# Mutating a minibinder against the antitoxin HicB

A lone tryptophan on a β-strand marked the binding site on the target, the antitoxin HicB from Sanguibacter. Around it lay neighbouring strands, charged side chains and a largely nonpolar helical surface. All structures and binding effects described here were computed from models, not measured.

Target sequence: MTLYTADAVRDGRWWLLTVDGVGATQSRSLKDAPDAVRGLVSAMQDVDPSTVEVTIHPQIGTDLLEHVEAARESVVRAARLQADAAAQSRAAARELLSIGLTGKDIATILDVSPQRVSQLLAS

Starting binder, 63 residues: SELEEKVKEIAEEYSDFLKVYYSGGIFYFLLNAPGVPKVYLMASDKEELDRALYVIRKTRAKQ

Predicted structure:
């Protein structure tokens, strides 16, 4: 397994893909870029494409990259908090059930739908 | 075909440093000559072929 990094630079409707020490290729989209780079590396270095791992670095400017990275980190942090809240809600719902409350009462106490209570208890 | 004829013209025009081959419905263009950047291109339709030719000419012009 060998990791290759390709710099992607926009040129019209195309991405120019450069791999240092190997060469260049192109793709229509960033989604297609890893496959294009695998083809480039396989052709230039005579390696099995299945051994080629690719990372694409879009060259879109430092300021924009920082904003994108901050946004992605915020999404990850929000997902973790949501998972923690769901775990706490499951634990609360199970404790309320253990003292004999109905799913309807649990939904009222937790301020969620009855369907959500069913999801929490169905673990 | 019209596509095949255009590819043939490109291969003849740039025979000094361009290799062309066909596999699985795709034309492949390999630039691997001394003094020019190494480039690997693919084309399966007219738009992609026009783009590949543009890149080939641009690469040659940088010599």
């Amino acid at each position: 397994m060998t990791l290759y990094t390709a710099d992607a630079v926009r040129d019209g409707r195309w991405w120019l893909l450069t791999v240092d020490g190997v060469g260049a290729t192109q793709s229509r989209s960033l989604k297609d870029a890893p496959d294009a780079v695998r083809g480039l590396v396989s052709a230039m270095q005579d390696v099995d494409p299945s051994t080629v791992e690719v990372t694409i670095h879009p060259q879109i400017g430092t300021d924009l990259l920082e904003h994108v990275e901050a946004a992605r980190e915020s999404v990850v942090r929000a997902a973790r908090l949501q998972a923690d809240a769901a775990a706490q809600s499951r634990a609360a719902a199970r404790e309320l059930l253990s003292i004999g409350l109905t799913g309807k009462d649990i939904a009222t106490i937790l301020d969620v739908s009855p369907q959500r209570v069913s999801q929490l208890l169905a673990s | 075909s019209e596509l095949e004829e255009k590819v043939k013209e490109i291969a003849e025009e740039y025979s000094d440093f361009l290799k062309v081959y066909y596999s699985g419905g795709i034309f492949y263009f390999l630039l691997n000559a001394p003094g020019v950047p190494k480039v690997y291109l693919m084309a399966s339709d007219k738009e992609e072929l026009d783009r590949a030719l543009y890149v080939i000419r641009k690469t040659r012009a940088k010599q």

The binder's third strand ran alongside a target strand, with binder K38 and Y40 hydrogen-bonded to the backbone of target A24. Its second helix faced the tryptophan, target W14. Each step mutated the current lead, initially this starting design, and was compared with it.

## 1. Positions 38, 41, 51 and 52

The variant with K to L at position 38, L to Y at 41, R to E at 51 and A to L at 52 was predicted to be a much weaker binder than the current lead. No reliable bound structure emerged. Binder R51 had formed a salt bridge with target D11, rested against W14 and hydrogen-bonded to Q26. Glutamate would probably repel D11, although the other mutations also altered residues touching the target.

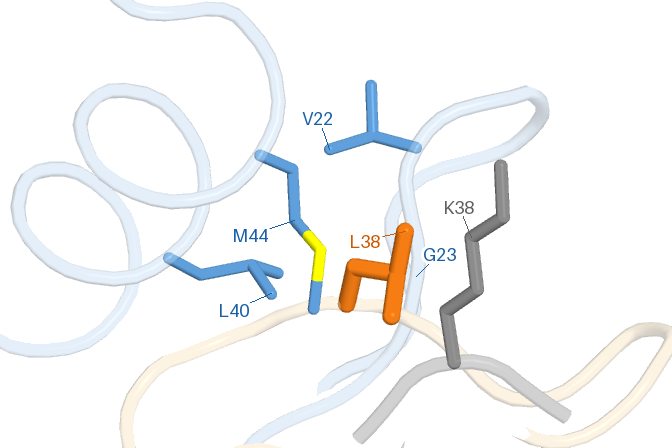
K to L at binder position 38, overlaid on the earlier pose near target V22, G23, L40 and M44, with the old side chain gray, the new one orange and target residues blue. Only one of the repeated predictions is pictured each time, with dashes for its possible hydrogen bonds; the text follows the consensus of the predictions, so the two can differ.

## 2. Positions 38 and 42

K to S at position 38, with M to F at 42, was expected to weaken the complex greatly. Binder K38, in a loop, had lain against target M44, while M42 had no steady contact. Serine could still make backbone hydrogen bonds but lacked lysine's long aliphatic stem. The variant's placement was too uncertain to show whether that mattered.

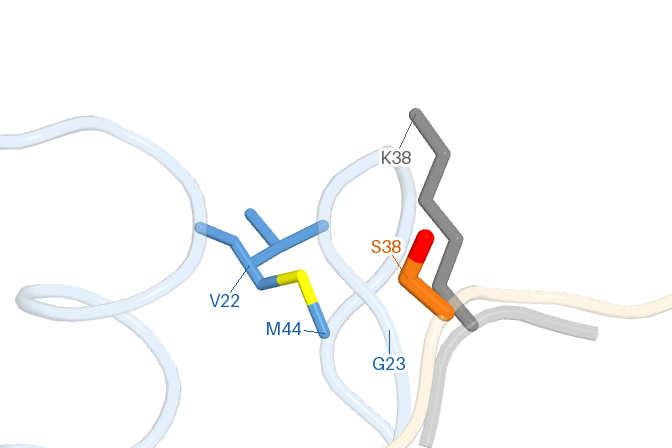
K to S at binder position 38, overlaid on the earlier pose near target V22, G23 and M44.

## 3. Positions 41 and 51

With L to Q at position 41 and R to Y at 51, predicted binding trailed far behind the current lead's. Both original residues had touched target Q26, and the variant found no convincing pose. Glutamine made the strand contact more polar, and tyrosine offered target D11 no positive charge; either could have been costly.

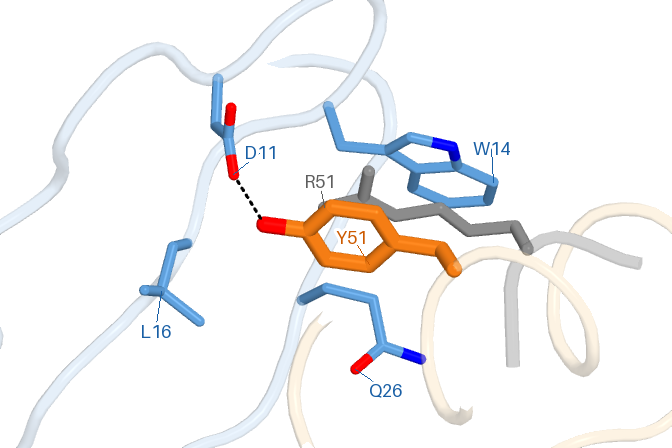
R to Y at binder position 51, with target D11, W14, L16 and Q26.

## 4. Positions 31 and 38

L to A at position 31 and K to Y at 38 together sharply reduced predicted affinity. Binder L31, on the second strand, had only grazed target M44, whereas K38 had leaned on it. A rigid ring may have fitted less well than flexible lysine, but the model gave no dependable pose to inspect.

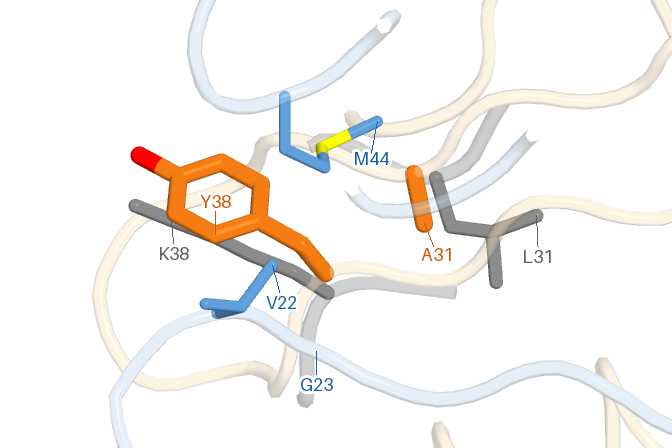
K to Y at binder position 38 and L to A at 31, with target V22, G23 and M44.

## 5. Positions 30 and 47

The variant carrying L to H at position 30 and E to A at 47 was modelled as a far weaker binder. Binder L30 had nestled against target M44, and E47 had formed a salt bridge with target R28. The pair put a polar ring beside a nonpolar surface and deleted a complementary charge, which plausibly explained why no clear pose remained.

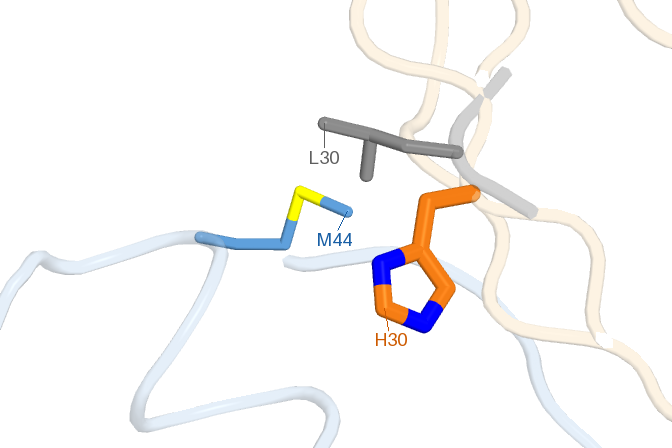
L to H at binder position 30, with target M44.

## 6. Positions 38, 51, 52 and 55

K to R at position 38, R to F at 51, A to T at 52 and V to A at 55 were expected to weaken the complex severely. The new contacts could not be established. Binder A52 and V55 had merely brushed target Q26, and position 38 kept its charge. The likeliest culprit was phenylalanine, which could reproduce neither arginine's salt bridge nor its hydrogen bond.

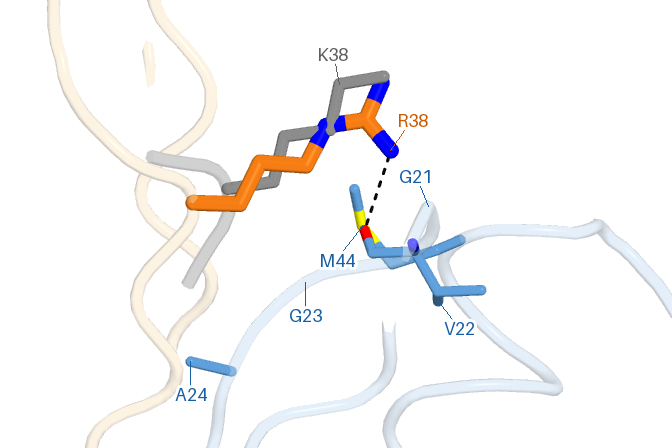
K to R at binder position 38, with target G21, V22, G23, A24 and M44.

## 7. Positions 51 and 52

After R to H at position 51 and A to T at 52, computed binding fell far short of the current lead's, with no trustworthy pose. Histidine, shorter than arginine and mostly uncharged at neutral pH, was probably a poorer partner for target D11. Threonine, which is less suited to helices than alanine, may have added to the loss.

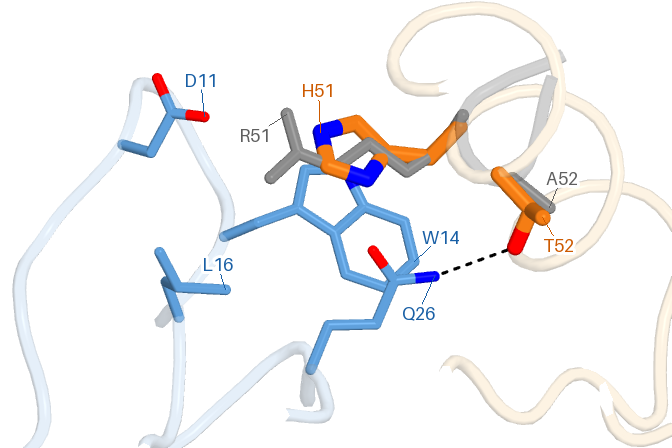
R to H at binder position 51 and A to T at 52, with target D11, W14, L16 and Q26.

## 8. Positions 5 and 55

E to R at position 5 and V to I at 55 enhanced predicted affinity, and this variant became the current lead. Binder V55 had skimmed target Q26; isoleucine also reached target L16, lightly. That extra nonpolar contact may have helped. Position 5, on the first helix, made no steady contact before or after, although its charge reversal could have contributed.

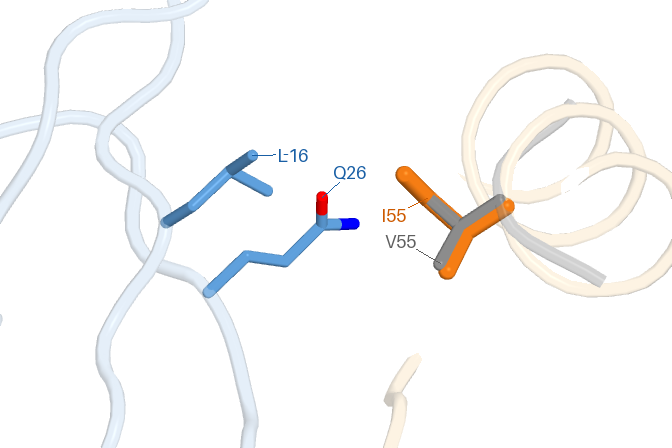
V to I at binder position 55, with target L16 and Q26.

## 9. Positions 40 and 48

The variant with Y to H at position 40 and E to D at 48 was predicted to bind much more weakly, and could not be placed reliably. Binder Y40 had hydrogen-bonded to target A24 and T25 while covering target G39, L40 and A43. Histidine would probably cover this nonpolar patch less well. Shortening binder E48 also endangered the salt bridge it made with target R28 in the current lead.

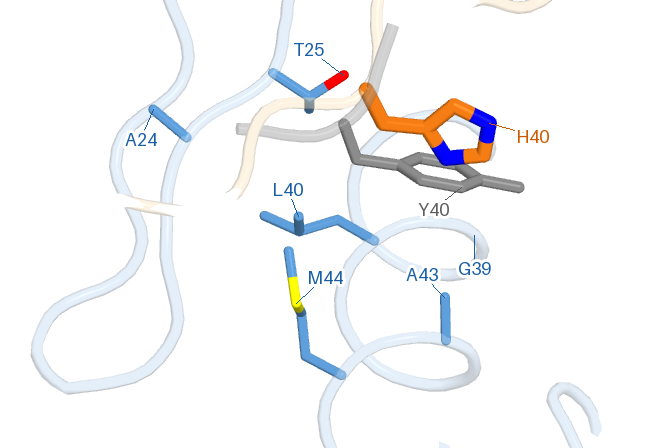
Y to H at binder position 40, with target A24, T25, G39, L40, A43 and M44.

## 10. Positions 30 and 53

L to I at position 30, with L to E at 53, was expected to strengthen the complex, and both were carried forward. Isoleucine kept leucine's contact with target M44, while helix position 53 made no steady contact in either form. The contacts therefore did not explain the gain, though isoleucine's preference for β-strands offered one possibility.

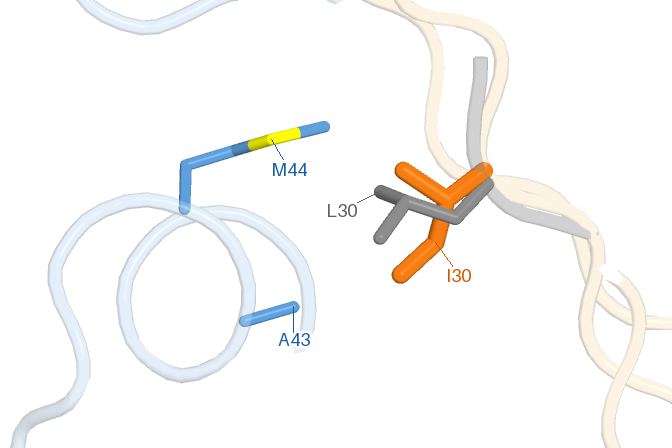
L to I at binder position 30, with target A43 and M44.

## 11. Positions 41 and 47

With L to K at position 41 and E to K at 47, predicted binding lagged far behind the current lead's. Binder E47 had by then been bridging target R13 and R28, so lysine would probably be repelled. The other mutation replaced the leucine lying against target Q26. Without a credible pose, their effects could not be separated.

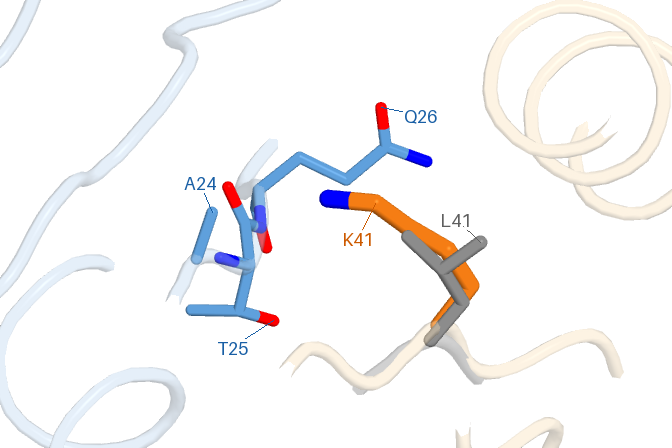
L to K at binder position 41, overlaid on the earlier pose near target A24, T25 and Q26.

## 12. Positions 42 and 44

M to V at position 42 and S to A at 44 were about neutral for predicted affinity, and were not kept. Binder M42, on the third strand, had come to rest on target A36, a contact the shorter valine lost. Binder loop position 44 had no steady contact either way. The contact with A36 thus appeared dispensable.

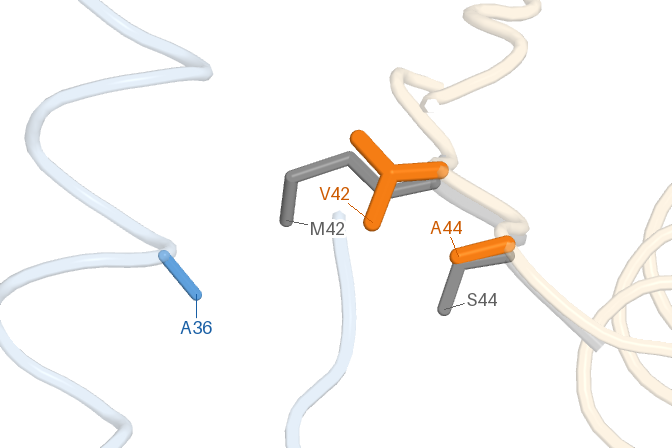
M to V at binder position 42 and S to A at 44, with target A36.

## 13. Positions 42 and 51

The variant bearing M to F at position 42 and R to F at 51 was computed to be a far weaker binder, with no well-defined pose. Phenylalanine at 51 might lie against target W14 but could not pair with D11. Extra bulk near target A36 was also suspect, since both variants with F42 had fared badly.

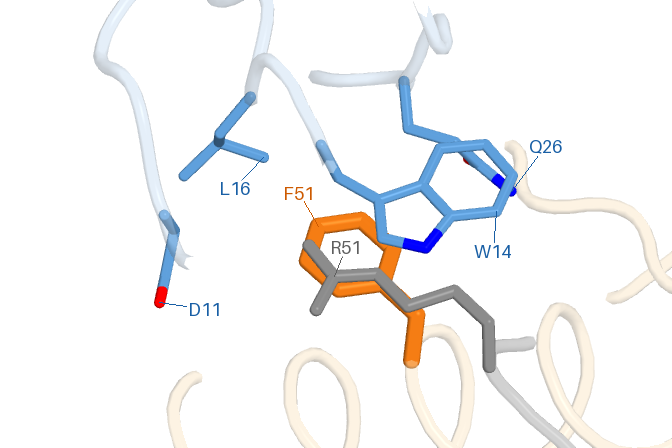
R to F at binder position 51, with target D11, W14, L16 and Q26.

## 14. Positions 31, 42, 46 and 59

L to A at position 31, M to V at 42, K to M at 46 and T to V at 59 were expected to strengthen the complex, and gave a new lead. Binder A31 now brushed target M44, and binder N32 took over from I30 in pressing against it. V42 again gave up target A36, while helix positions 46 and 59 still had no steady contact.

A better fit around M44 may have helped, but no single mutation could be credited. The tolerance of A31 here suggested that Y38 had been the greater problem in step 4.

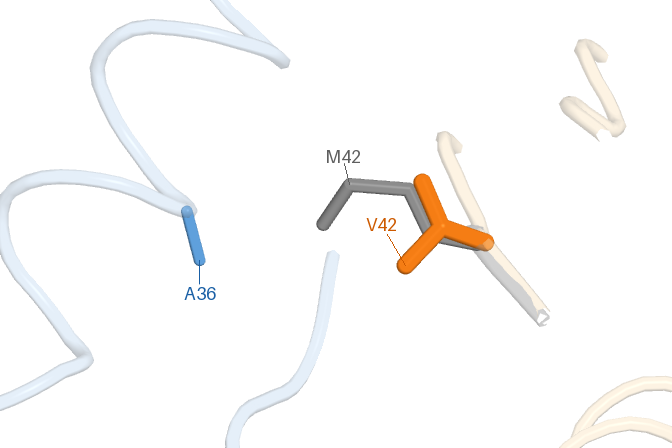
M to V at binder position 42, with target A36.

## 15. Positions 32 and 48

With N to D at position 32 and E to D at 48, modelled binding fell far below the current lead's, and the pose became uncertain. Aspartate at loop position 32 would put a charge against nonpolar target M44. Binder E48 had been only lightly touching target W14 and R28, yet D48 had also featured in step 9, so it remained suspect.

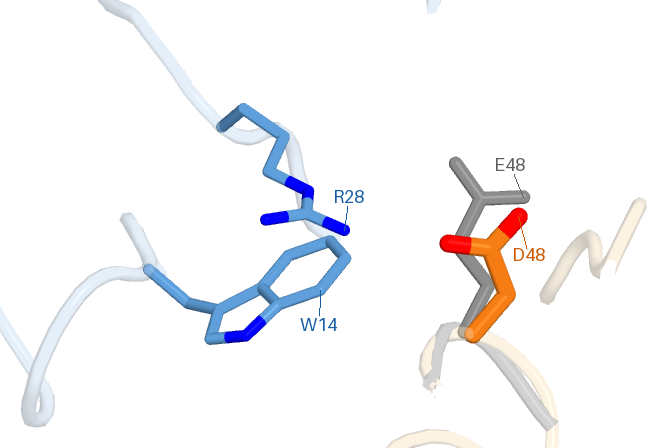
E to D at binder position 48, overlaid on the earlier pose near target W14 and R28.

## 16. Positions 32 and 47

N to F at position 32 and E to N at 47 greatly reduced predicted affinity, leaving no dependable pose. Phenylalanine suited target M44 chemically but may have been too large for the space asparagine had occupied. Neutral N47 could not retain the salt bridge to target R28.

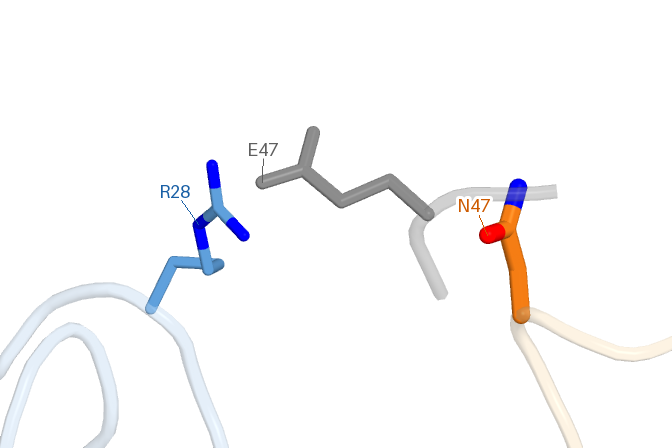
E to N at binder position 47, with target R28.

## 17. Positions 30 and 48

The variant with I to L at position 30 and E to K at 48 was predicted to be a weaker binder than the current lead. Binder I30 had grazed target A43 and M44; leucine pressed on M44 alone. K48 still brushed target W14 but no longer R28, possibly through charge repulsion. Binder Y40 also stopped resting against target T25.

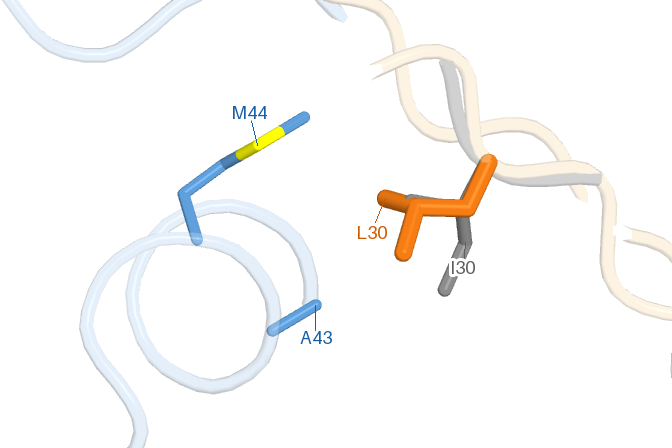
I to L at binder position 30, with target A43 and M44.

## 18. Positions 39 and 51

V to A at position 39, with R to H at 51, was expected to weaken the complex substantially. Binder A39, like valine, lightly touched target A24 and M44. H51 lay against target W14 and Q26 and hydrogen-bonded to D11 and Q26, but the salt bridge was gone.

Binder K38, L41 and I55 gained packing against target V22, T25 and Q26 respectively, while Y40 lost its packing against T25. The added contacts apparently could not offset the missing charge or alanine's weaker strand preference.

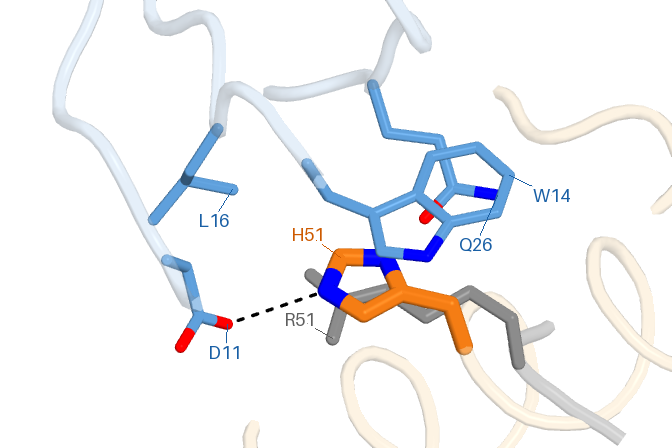
R to H at binder position 51, with target D11, W14, L16 and Q26.

## The final design

The best design came from step 14 and combined the mutations of steps 8, 10 and 14. It was predicted to bind far more strongly than the starting design, with a confidently modelled interface.

Final sequence: SELERKVKEIAEEYSDFLKVYYSGGIFYFIANAPGVPKVYLVASDMEELDRAEYIIRKVRAKQ

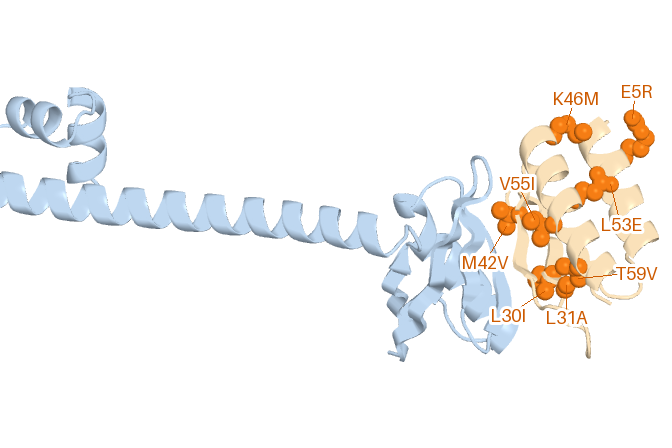
The final complex, with the target pale blue, the binder pale orange and side chains that differ from the start as orange spheres.

## What the predictions favored

Because mutations always came in groups, each preference was an inference. The predictions favored a binder strand paired with target A24 and T25, with Y40 covering target G39, L40 and A43, and nonpolar L41 against target Q26. Around target M44, they favored the long, flexible K38 and the small, neutral N32, with isoleucine nearby at binder position 30.

On the binder's second helix, they favored R51, which joined a salt bridge to target D11 with contacts to W14 and Q26, and acidic E47 opposite target R28. Glutamate at 48 and isoleucine at 55 suited the margins. The predicted gains all came with K38, Y40, L41, E47 and R51 intact, and every variant that replaced any of them fared far worse. The changes to avoid were chiefly those removing or reversing the charges at 47 and 51, shrinking the ring at 40, or adding bulky rings or an acidic group beside target M44.